Substitutions in a nanobody designed against UPF0102 protein DLM53_10240

The target, UPF0102 protein DLM53_10240: MSRAAAGNEGERAAAQYLLARGYHILERNFRCAGAEVDLIALDGATLVFIEVKLRRSLARGAPIEAVTPAKQLRVRRAAQVYLSYSGRIFQHIRFDVVSVMKSAKGPDITHLKAAFATT

The starting nanobody (VHH): DVQLVESGGGLVQPGGSLRLSCAASGFTRSLVTMGWFRQAPGKEREFIGSINLKGGRAFYAVSEKGRFTISRDNSKNTLYLQMNSLRPEDTAVYYCAALLILFYWPYIYWGQGTLVTVSS

Backbone model:
């Protein structure tokens, strides 16, 4: 399975998880120069920028790894770009991580709300 | 210093109209969007609509049902909210809001609010 195909499966699983919990997906794979984030969604009135991490069954057994400072910067830039062009003002903004691990019983999802600071 | 000053609120009968104004001053090139929110007693602040200052495109919350129009006078740096067919449920404090992007981060500035009361 290619890296792109595995990434797409992980993001689809994360999106389905969020939809089932009442989120509205606004964007997928949002990217431009220096800005990237896997999902942009609404949790009620809160605008949420979501990074999806695909964990392999061969992982070292460690907890979900924190988003690196470099990745955090790219997500913050994605928020800035999205807000500049959305035409809407959102009173609340949050950065989440959704960890996806495949298992025999389907995807195993861990959702870390407010996984890193907005500032 | 950034300031937003709302005006035009007041008492109006059901079915009436009001136009709210928001005078903006002290803004820089970091200002990207202006908009209107309202807060009825005991409720959370509710988005009404906004306008992107570079494209001039207005965006409206679905709940406003086409009764409200947002416009901007670029020459006076003033945002307007035209409200028609007002109902008692529209009674709220109306806030002007401005979105700025500074150092890669969004900041929201709020006006003091103007009270709109719709009652017979």
């Amino acid at each position: 399975m290619s890296r792109a195909a595995a990434g797409n499966e992980g993001e689809r699983a994360a999106a389905q998880y969020l939809l089932a919990r009442g989120y509205h997906i606004l964007e997928r794979n949002f990217r431009c120069a220096g800005a990237e984030v896997d999902l942009i969604a609404l949790d009620g009135a809160t605008l949420v920028f979501i990074e999806v991490k695909l964990r392999r069954s061969l992982a070292r057994g460690a907890p979900i790894e924190a988003v690196t400072p470099a990745k955090q910067l790219r997500v913050r830039r994605a928020a800035q770009v999205y807000l500049s062009y959305s035409g809407r003002i959102f009173q609340h903004i949050r950065f989440d991580v959704v960890s996806v691990m495949k298992s025999a019983k389907g995807p195993d999802i861990t959702h870390l709300k407010a996984a890193f600071a907005t500032t | 210093d950034v300031q937003l000053v709302e005006s035009g609120g007041g008492l109006v009968q059901p079915g009436g109209s009001l136009r709210l104004s928001c005078a903006a001053s002290g803004f820089t090139r970091s200002l990207v969007t202006m908009g209107w929110f309202r807060q009825a007693p005991g409720k959370e602040r509710e988005f009404i609509g906004s306008i992107n200052l570079k494209g001039g495109r207005a965006f409206y919350a679905v709940s406003e049902k086409g009764r409200f129009t947002i416009s901007r006078d670029n020459s006076k740096n003033t945002l307007y909210l035209q409200m028609n067919s007002l109902r008692p449920e529209d009674t709220a404090v109306y806030y002007c809001a401005a979105l700025l992007i500074l150092f890669y981060w969004p900041y929201i500035y709020w006006g003091q609010g103007t009270l709109v009361t719709v009652s017979s």

The site on the target runs from a helix face, Leu73 to Ser84, through a loop, Gly87 to Gln91, into a strand carrying Ile93 and Phe95. The terminal Thr118 and Thr119 lie alongside. Initially, binder Thr33, Phe37, Leu99 and Ile108 surround target Ile89, CDR2 hydrogen bonds to the target backbone, and CDR3 reaches along the helix. Numbering is sequential in each chain, with no antibody scheme.

All structures and binding outcomes here are computed predictions, not measurements. Each mutant is built on and compared with the baseline, the best design up to that point.

The first mutant is G35N/S50Q, and its predicted binding is far weaker. In the starting binder, Gly35 of CDR1 just grazes target Ile89, and Ser50 of CDR2 hydrogen bonds to the backbone of target Gly87. The mutant has no reliable placement. Larger side chains may crowd the target loop, though the two effects cannot be separated.

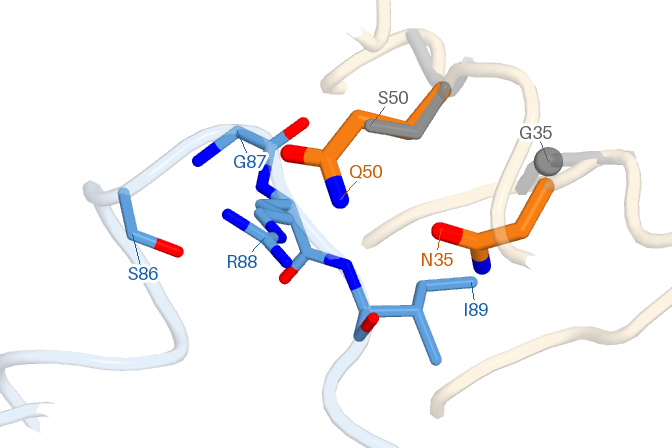
G35N/S50Q laid onto the baseline pose near target Gly87 and Ile89, with old side chains gray, new ones orange and target residues blue. In every panel, a dashed line is a polar contact in that particular model; the description keeps to bonds found in a majority of the models.

A97Y is predicted to be severely damaging. Binder Ala97, at the base of CDR3, lies just within reach of target Ile89, and with tyrosine there the model finds no convincing complex. A light contact need not mean there is room for an aromatic ring.

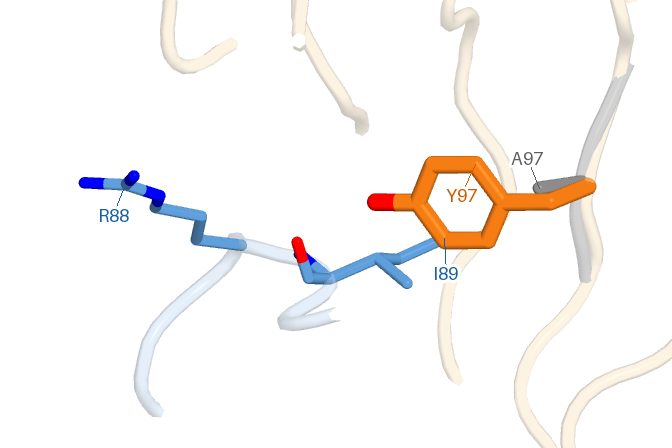
A97Y laid onto the baseline pose beside target Arg88 and Ile89.

With W105L, predicted binding is about the same. The CDR3 tryptophan rests against target Arg76, Phe95 and Thr118, whereas leucine meets target Thr119 instead. The big ring therefore seems to contribute less than its contacts suggest. The baseline keeps Trp105.

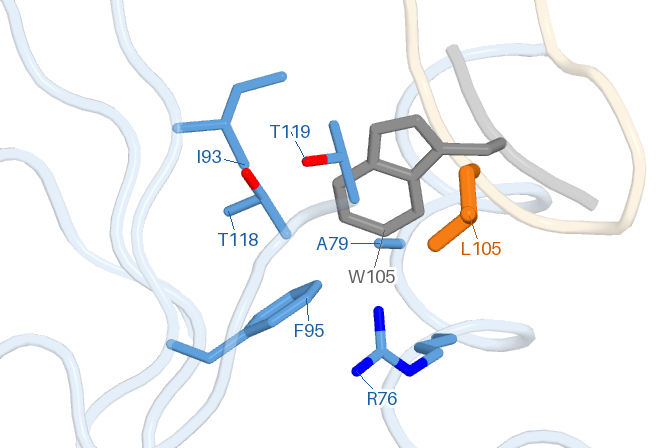
W105L with target Arg76, Phe95, Thr118 and Thr119.

G35R makes the nanobody much less likely to bind, by the model. A long, charged side chain replaces the glycine next to target Ile89, and no dependable pose results. Both crowding and burial of a charge beside a hydrophobic residue are plausible causes.

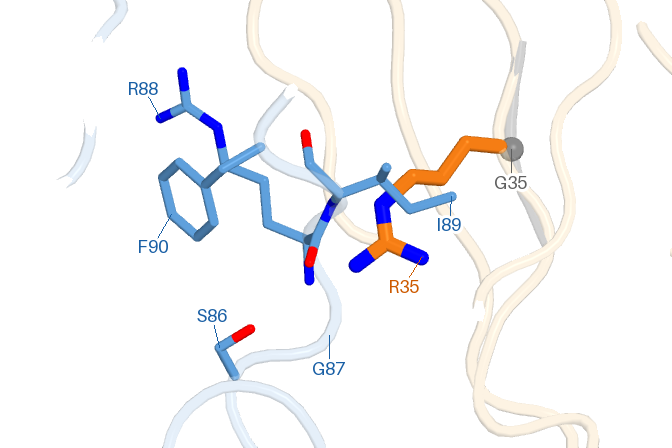
G35R laid onto the baseline pose along target Ser86 to Phe90.

For G35M, the modelled interface deteriorates sharply. Methionine is flexible and nonpolar, chemically a reasonable partner for target Ile89, yet this mutant cannot be placed reliably either. Taken with the asparagine and arginine mutants, this points to a lack of space at binder position 35.

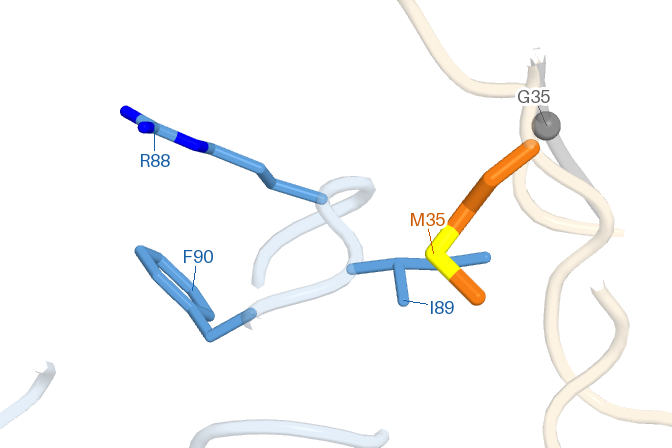
G35M laid onto the baseline pose near target Arg88, Ile89 and Phe90.

L99I gives far weaker predicted binding. Leu99 in CDR3 bridges target Leu83 and Ile89, while its isomer yields no trustworthy complex. Isoleucine branches closer to the backbone, which may spoil the fit or alter the loop's shape even though the hydrophobicity is similar.

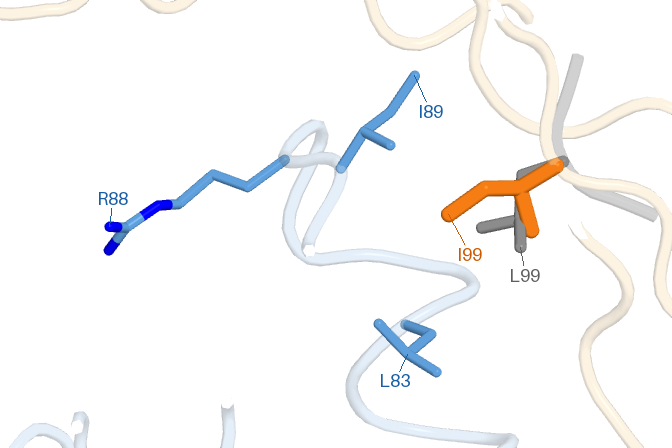
L99I with target Leu83, Arg88 and Ile89.

V32T/I101N is predicted to be tolerated, with no real gain. Binder residue 32 only brushes target Ser84 as either valine or threonine. In CDR3, Asn101 hydrogen bonds to target Gln80 where isoleucine packed against it, and binder Trp105 picks up target Ala79 and Ile93. Glutamine can plausibly accommodate either kind of partner. Neither substitution is kept.

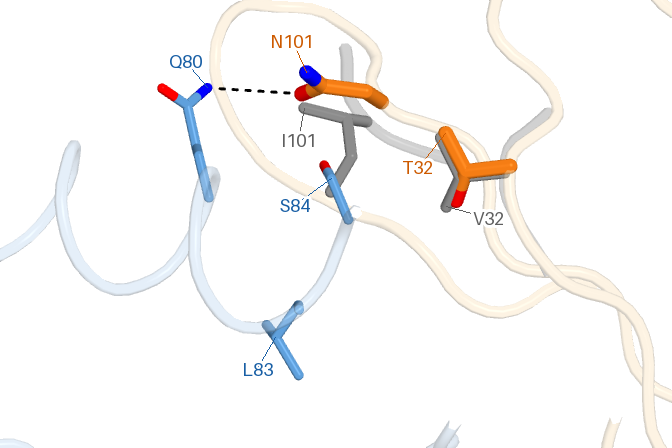
V32T/I101N with target Gln80, Leu83 and Ser84.

T33V leaves predicted binding essentially unchanged. Swapping a hydroxyl for a methyl in CDR1 preserves the contact with target Ile89 and adds one with target Gly87, while binder Trp105 gains target Ala79. The two side chains have similar shapes, which may be what counts here. The starting design remains the baseline.

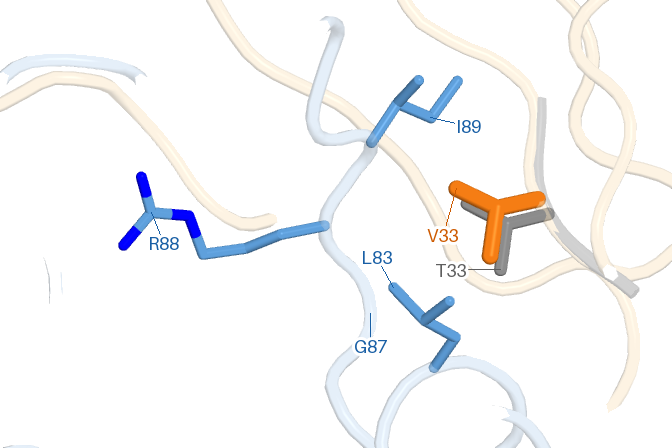
T33V with target Leu83, Gly87 and Ile89.

With P106S, predicted binding is stronger. Pro106 in CDR3 sits against target Leu83, which serine hardly reaches. Binder Ile101 now contacts that leucine, and binder Trp105 loses target Arg76. These exchanges do not clearly explain the gain, although removing proline's backbone constraint may let CDR3 settle more comfortably. This mutant becomes the baseline.

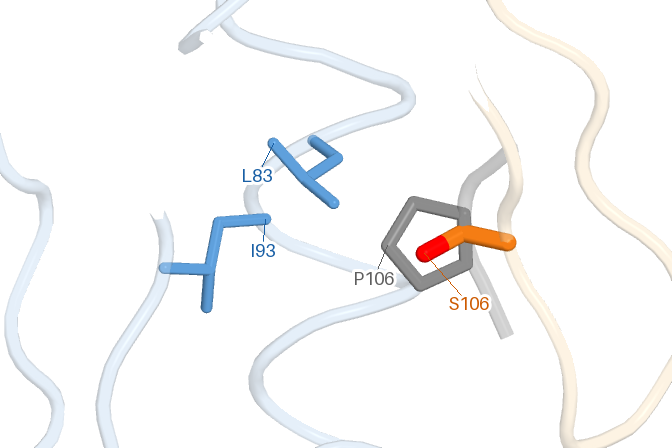
P106S with target Leu83 and Ile93.

S50D is much less likely to bind, by the model. The binder serine hydrogen bonds to the backbone of target Gly87, and the aspartate mutant has no credible pose. If the serine hydroxyl donates to a carbonyl, a carboxylate could not replace it and would put negative charge against an oxygen.

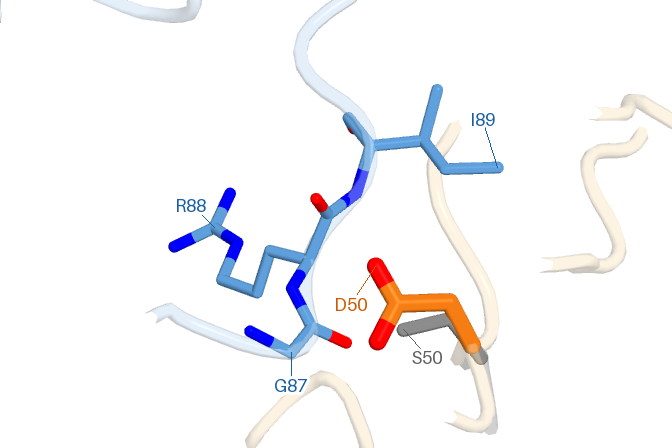
S50D laid onto the baseline pose by target Gly87, Arg88 and Ile89.

F59D/A97Y weakens predicted binding greatly. It removes the CDR2 ring lying against target Arg88 and again enlarges the binder alanine near target Ile89. Aspartate could in principle pair with arginine, but no reliable complex emerges. Because A97Y alone is already so damaging in the model, this says little about F59D.

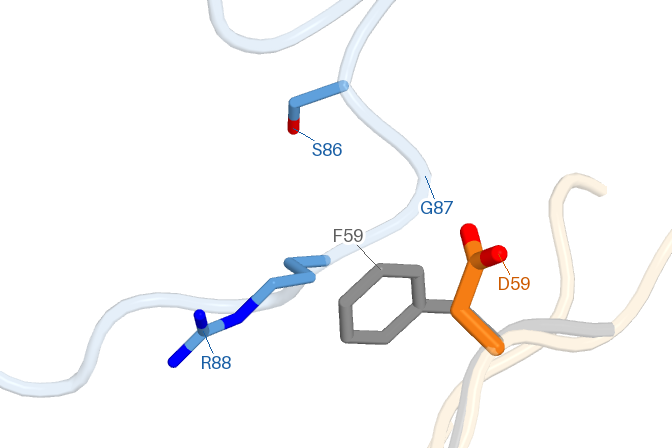
F59D laid onto the baseline pose near target Ser86, Gly87 and Arg88.

The modelled interface of I108W deteriorates badly. Ile108, late in CDR3, fits against target Ile89 and Gln91, whereas the tryptophan mutant cannot be positioned with confidence. The indole is probably too bulky for this spot.

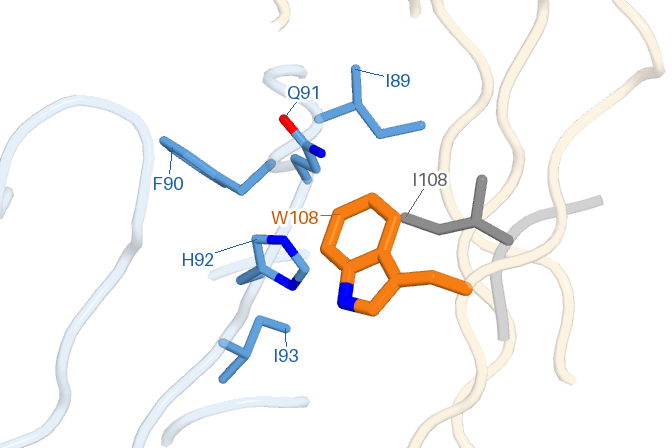
I108W with target Ile89 through Ile93.

I108F is also predicted to be very damaging. The smaller ring likewise gives no dependable complex to replace isoleucine's fit against target Ile89 and Gln91. Together, the two mutants suggest that binder position 108 suits a compact aliphatic side chain better than a rigid, flat one.

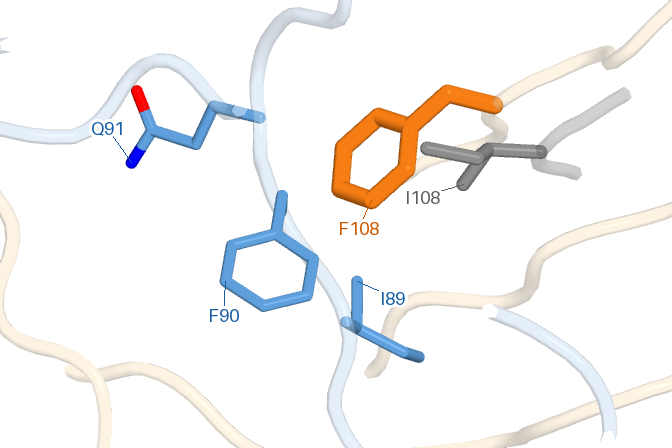
I108F with target Ile89, Phe90 and Gln91.

S106I improves the modelled interface. Where serine only skims target Leu83, binder Ile106 nestles against both that residue and target Ala79, and its backbone hydrogen bonds to the backbone of target Thr118. Binder Val32 gains target Ser84, and binder Trp105 gains target Arg76 and Thr118. In exchange, binder Ile101 loses target Leu83 and binder Ile108 loses target Ile89. A likely reading is that isoleucine supplies the nonpolar surface serine lacks, without proline's restricted backbone. Ile106 is carried forward.

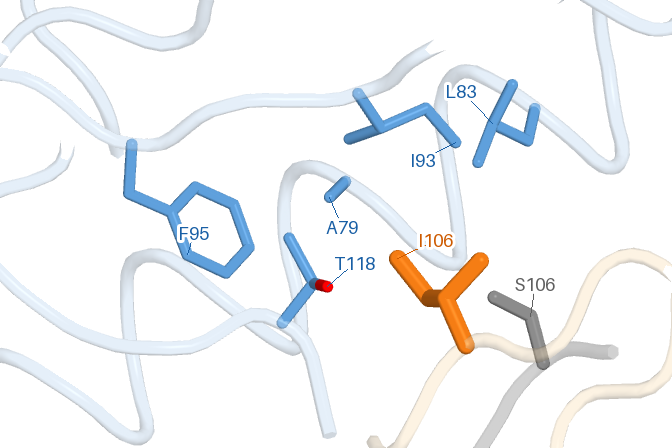
S106I with target Ala79, Leu83, Ile93 and Thr118.

Y104L/W105D is predicted to be advantageous. Leu104 in CDR3 keeps the tyrosine's contacts with target Leu73, Arg76, Arg77 and Gln80, but gives up its hydrogen bond to Arg77. Binder Asp105 retains target Thr119 and drops the tryptophan's contacts with target Arg76 and Thr118. Lost contacts alone do not account for an improvement. Leucine may fit the helix more neatly, or a negative charge may suit the nearby target arginines, although no salt bridge is seen. Neither substitution can be credited separately, and both enter the baseline.

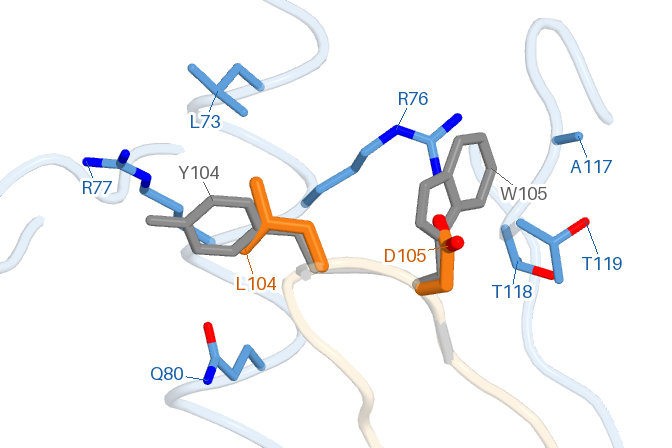
Y104L/W105D with target Leu73, Arg76, Arg77, Gln80 and Thr119.

N52R makes little difference to predicted binding. Arginine in CDR2 keeps the asparagine's hydrogen bond to the backbone of target Ser84 and also lies against target Tyr85 and Gly87. The cost of ordering a long side chain may offset that extra packing. The baseline retains Asn52.

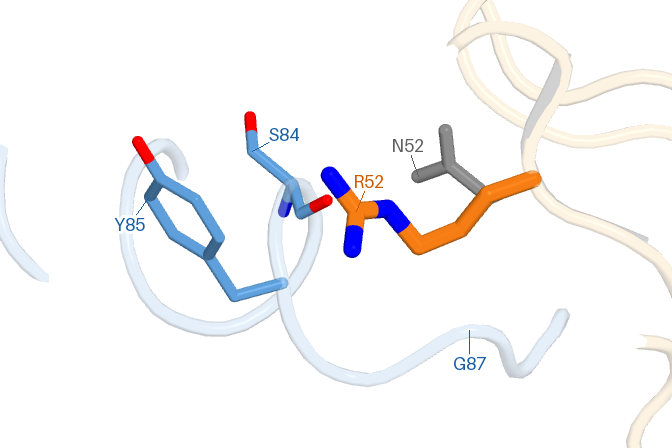
N52R with target Ser84, Tyr85 and Gly87.

R57K is about as likely to bind as the baseline, by the model. Neither side chain at this CDR2 position makes lasting contact with the target, and the charge is conserved, so a neutral result makes sense. It is not adopted.

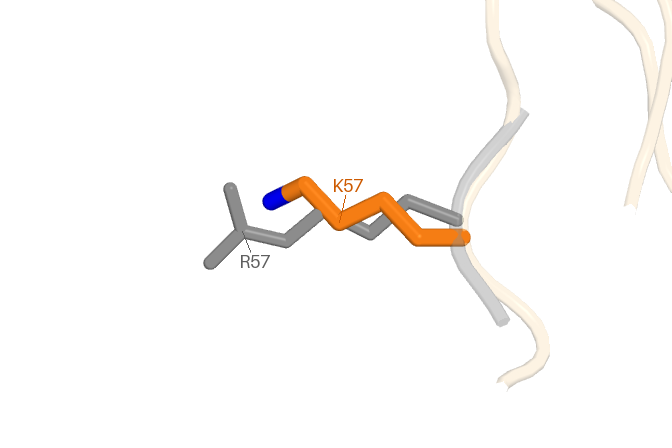
R57K, with no target residue close enough to be drawn.

For S50G/Y107I, predicted binding is weaker. Binder Ser50 hydrogen bonds to the backbone of target Gly87 and contacts target Ile89, while glycine merely grazes Gly87. In CDR3, Tyr107 leans on target Thr119, but isoleucine finds no steady partner. Elsewhere, binder Leu99 loses target Leu83, and binder Leu104 loses target Arg76 and Arg77. New contacts, from binder Thr33 to target Gly87 and from binder Phe103 and Ile106 to target Gln80, apparently do not compensate. Either substitution could be responsible.

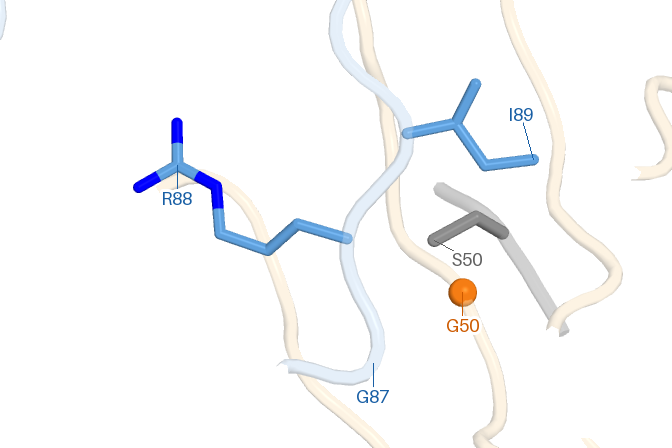
S50G with target Gly87, Arg88 and Ile89.

S50T/F59P is predicted to be highly damaging. Binder Thr50 preserves the serine's hydrogen bond to target Gly87 and its contact with target Ile89, and adds target Arg88. Binder Pro59, however, loses the phenylalanine's hold on that arginine and scarcely reaches target Ser86 and Gly87. Binder Val32 and Phe37 also lose target Ser84 and Gln91, respectively. Removing the ring and constraining the backbone with proline is a plausible cause, but neither substitution is tested alone.

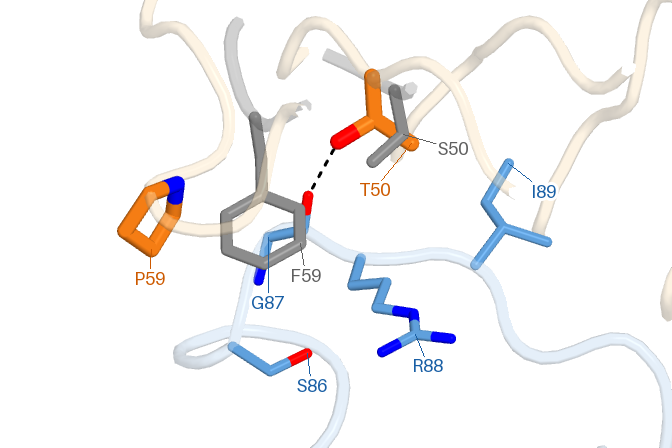
S50T/F59P with target Ser86, Gly87, Arg88 and Ile89.

The best design overall carries Y104L/W105D/P106I, with position 106 reached by way of serine. Its predicted binding is far stronger than that of the starting nanobody, and the model is moderately confident in its interface.

Final sequence: DVQLVESGGGLVQPGGSLRLSCAASGFTRSLVTMGWFRQAPGKEREFIGSINLKGGRAFYAVSEKGRFTISRDNSKNTLYLQMNSLRPEDTAVYYCAALLILFLDIYIYWGQGTLVTVSS

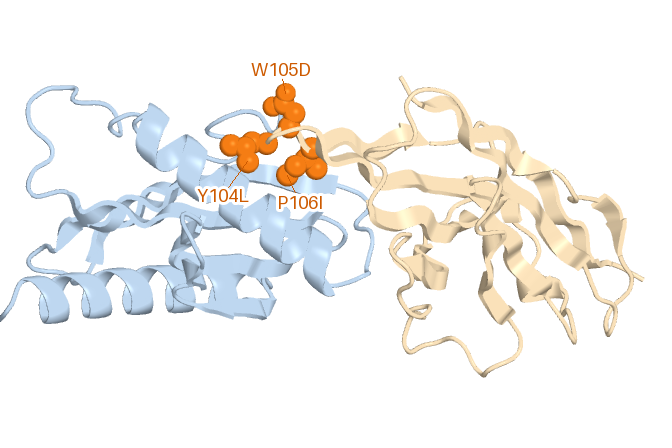
The whole final complex, with the target pale blue, the binder pale orange and side chains that differ from the start as orange spheres.

Against this target, the predictions favor a snug, largely nonpolar pocket around target Ile89, formed by binder Thr33, Phe37, Phe47, Ser50 and Leu99. Valine serves about equally well at binder position 33, but position 99 prefers leucine to isoleucine. They also favor keeping the CDR2 hydrogen bonds to the target backbone, with serine at 50 and either asparagine or arginine at 52. The best design retains binder Phe59 against target Arg88, binder Tyr107 against target Thr119, and framework Arg45 and Trp110 against target Gln91, though no mutant isolates their contributions.

The predicted gains come from CDR3. Binder position 106 does best with isoleucine, which in the final complex contacts target Leu83 and Ile93 and pairs its backbone with that of target Thr118. Leucine at binder position 104, lying along the target helix, and aspartate at 105 are favored as a pair over the original aromatics. The things to avoid in the binder, by these predictions, are added bulk at Gly35 or Ala97, aromatic rings at Ile108, a negative charge at Ser50 and, less certainly, proline at 59.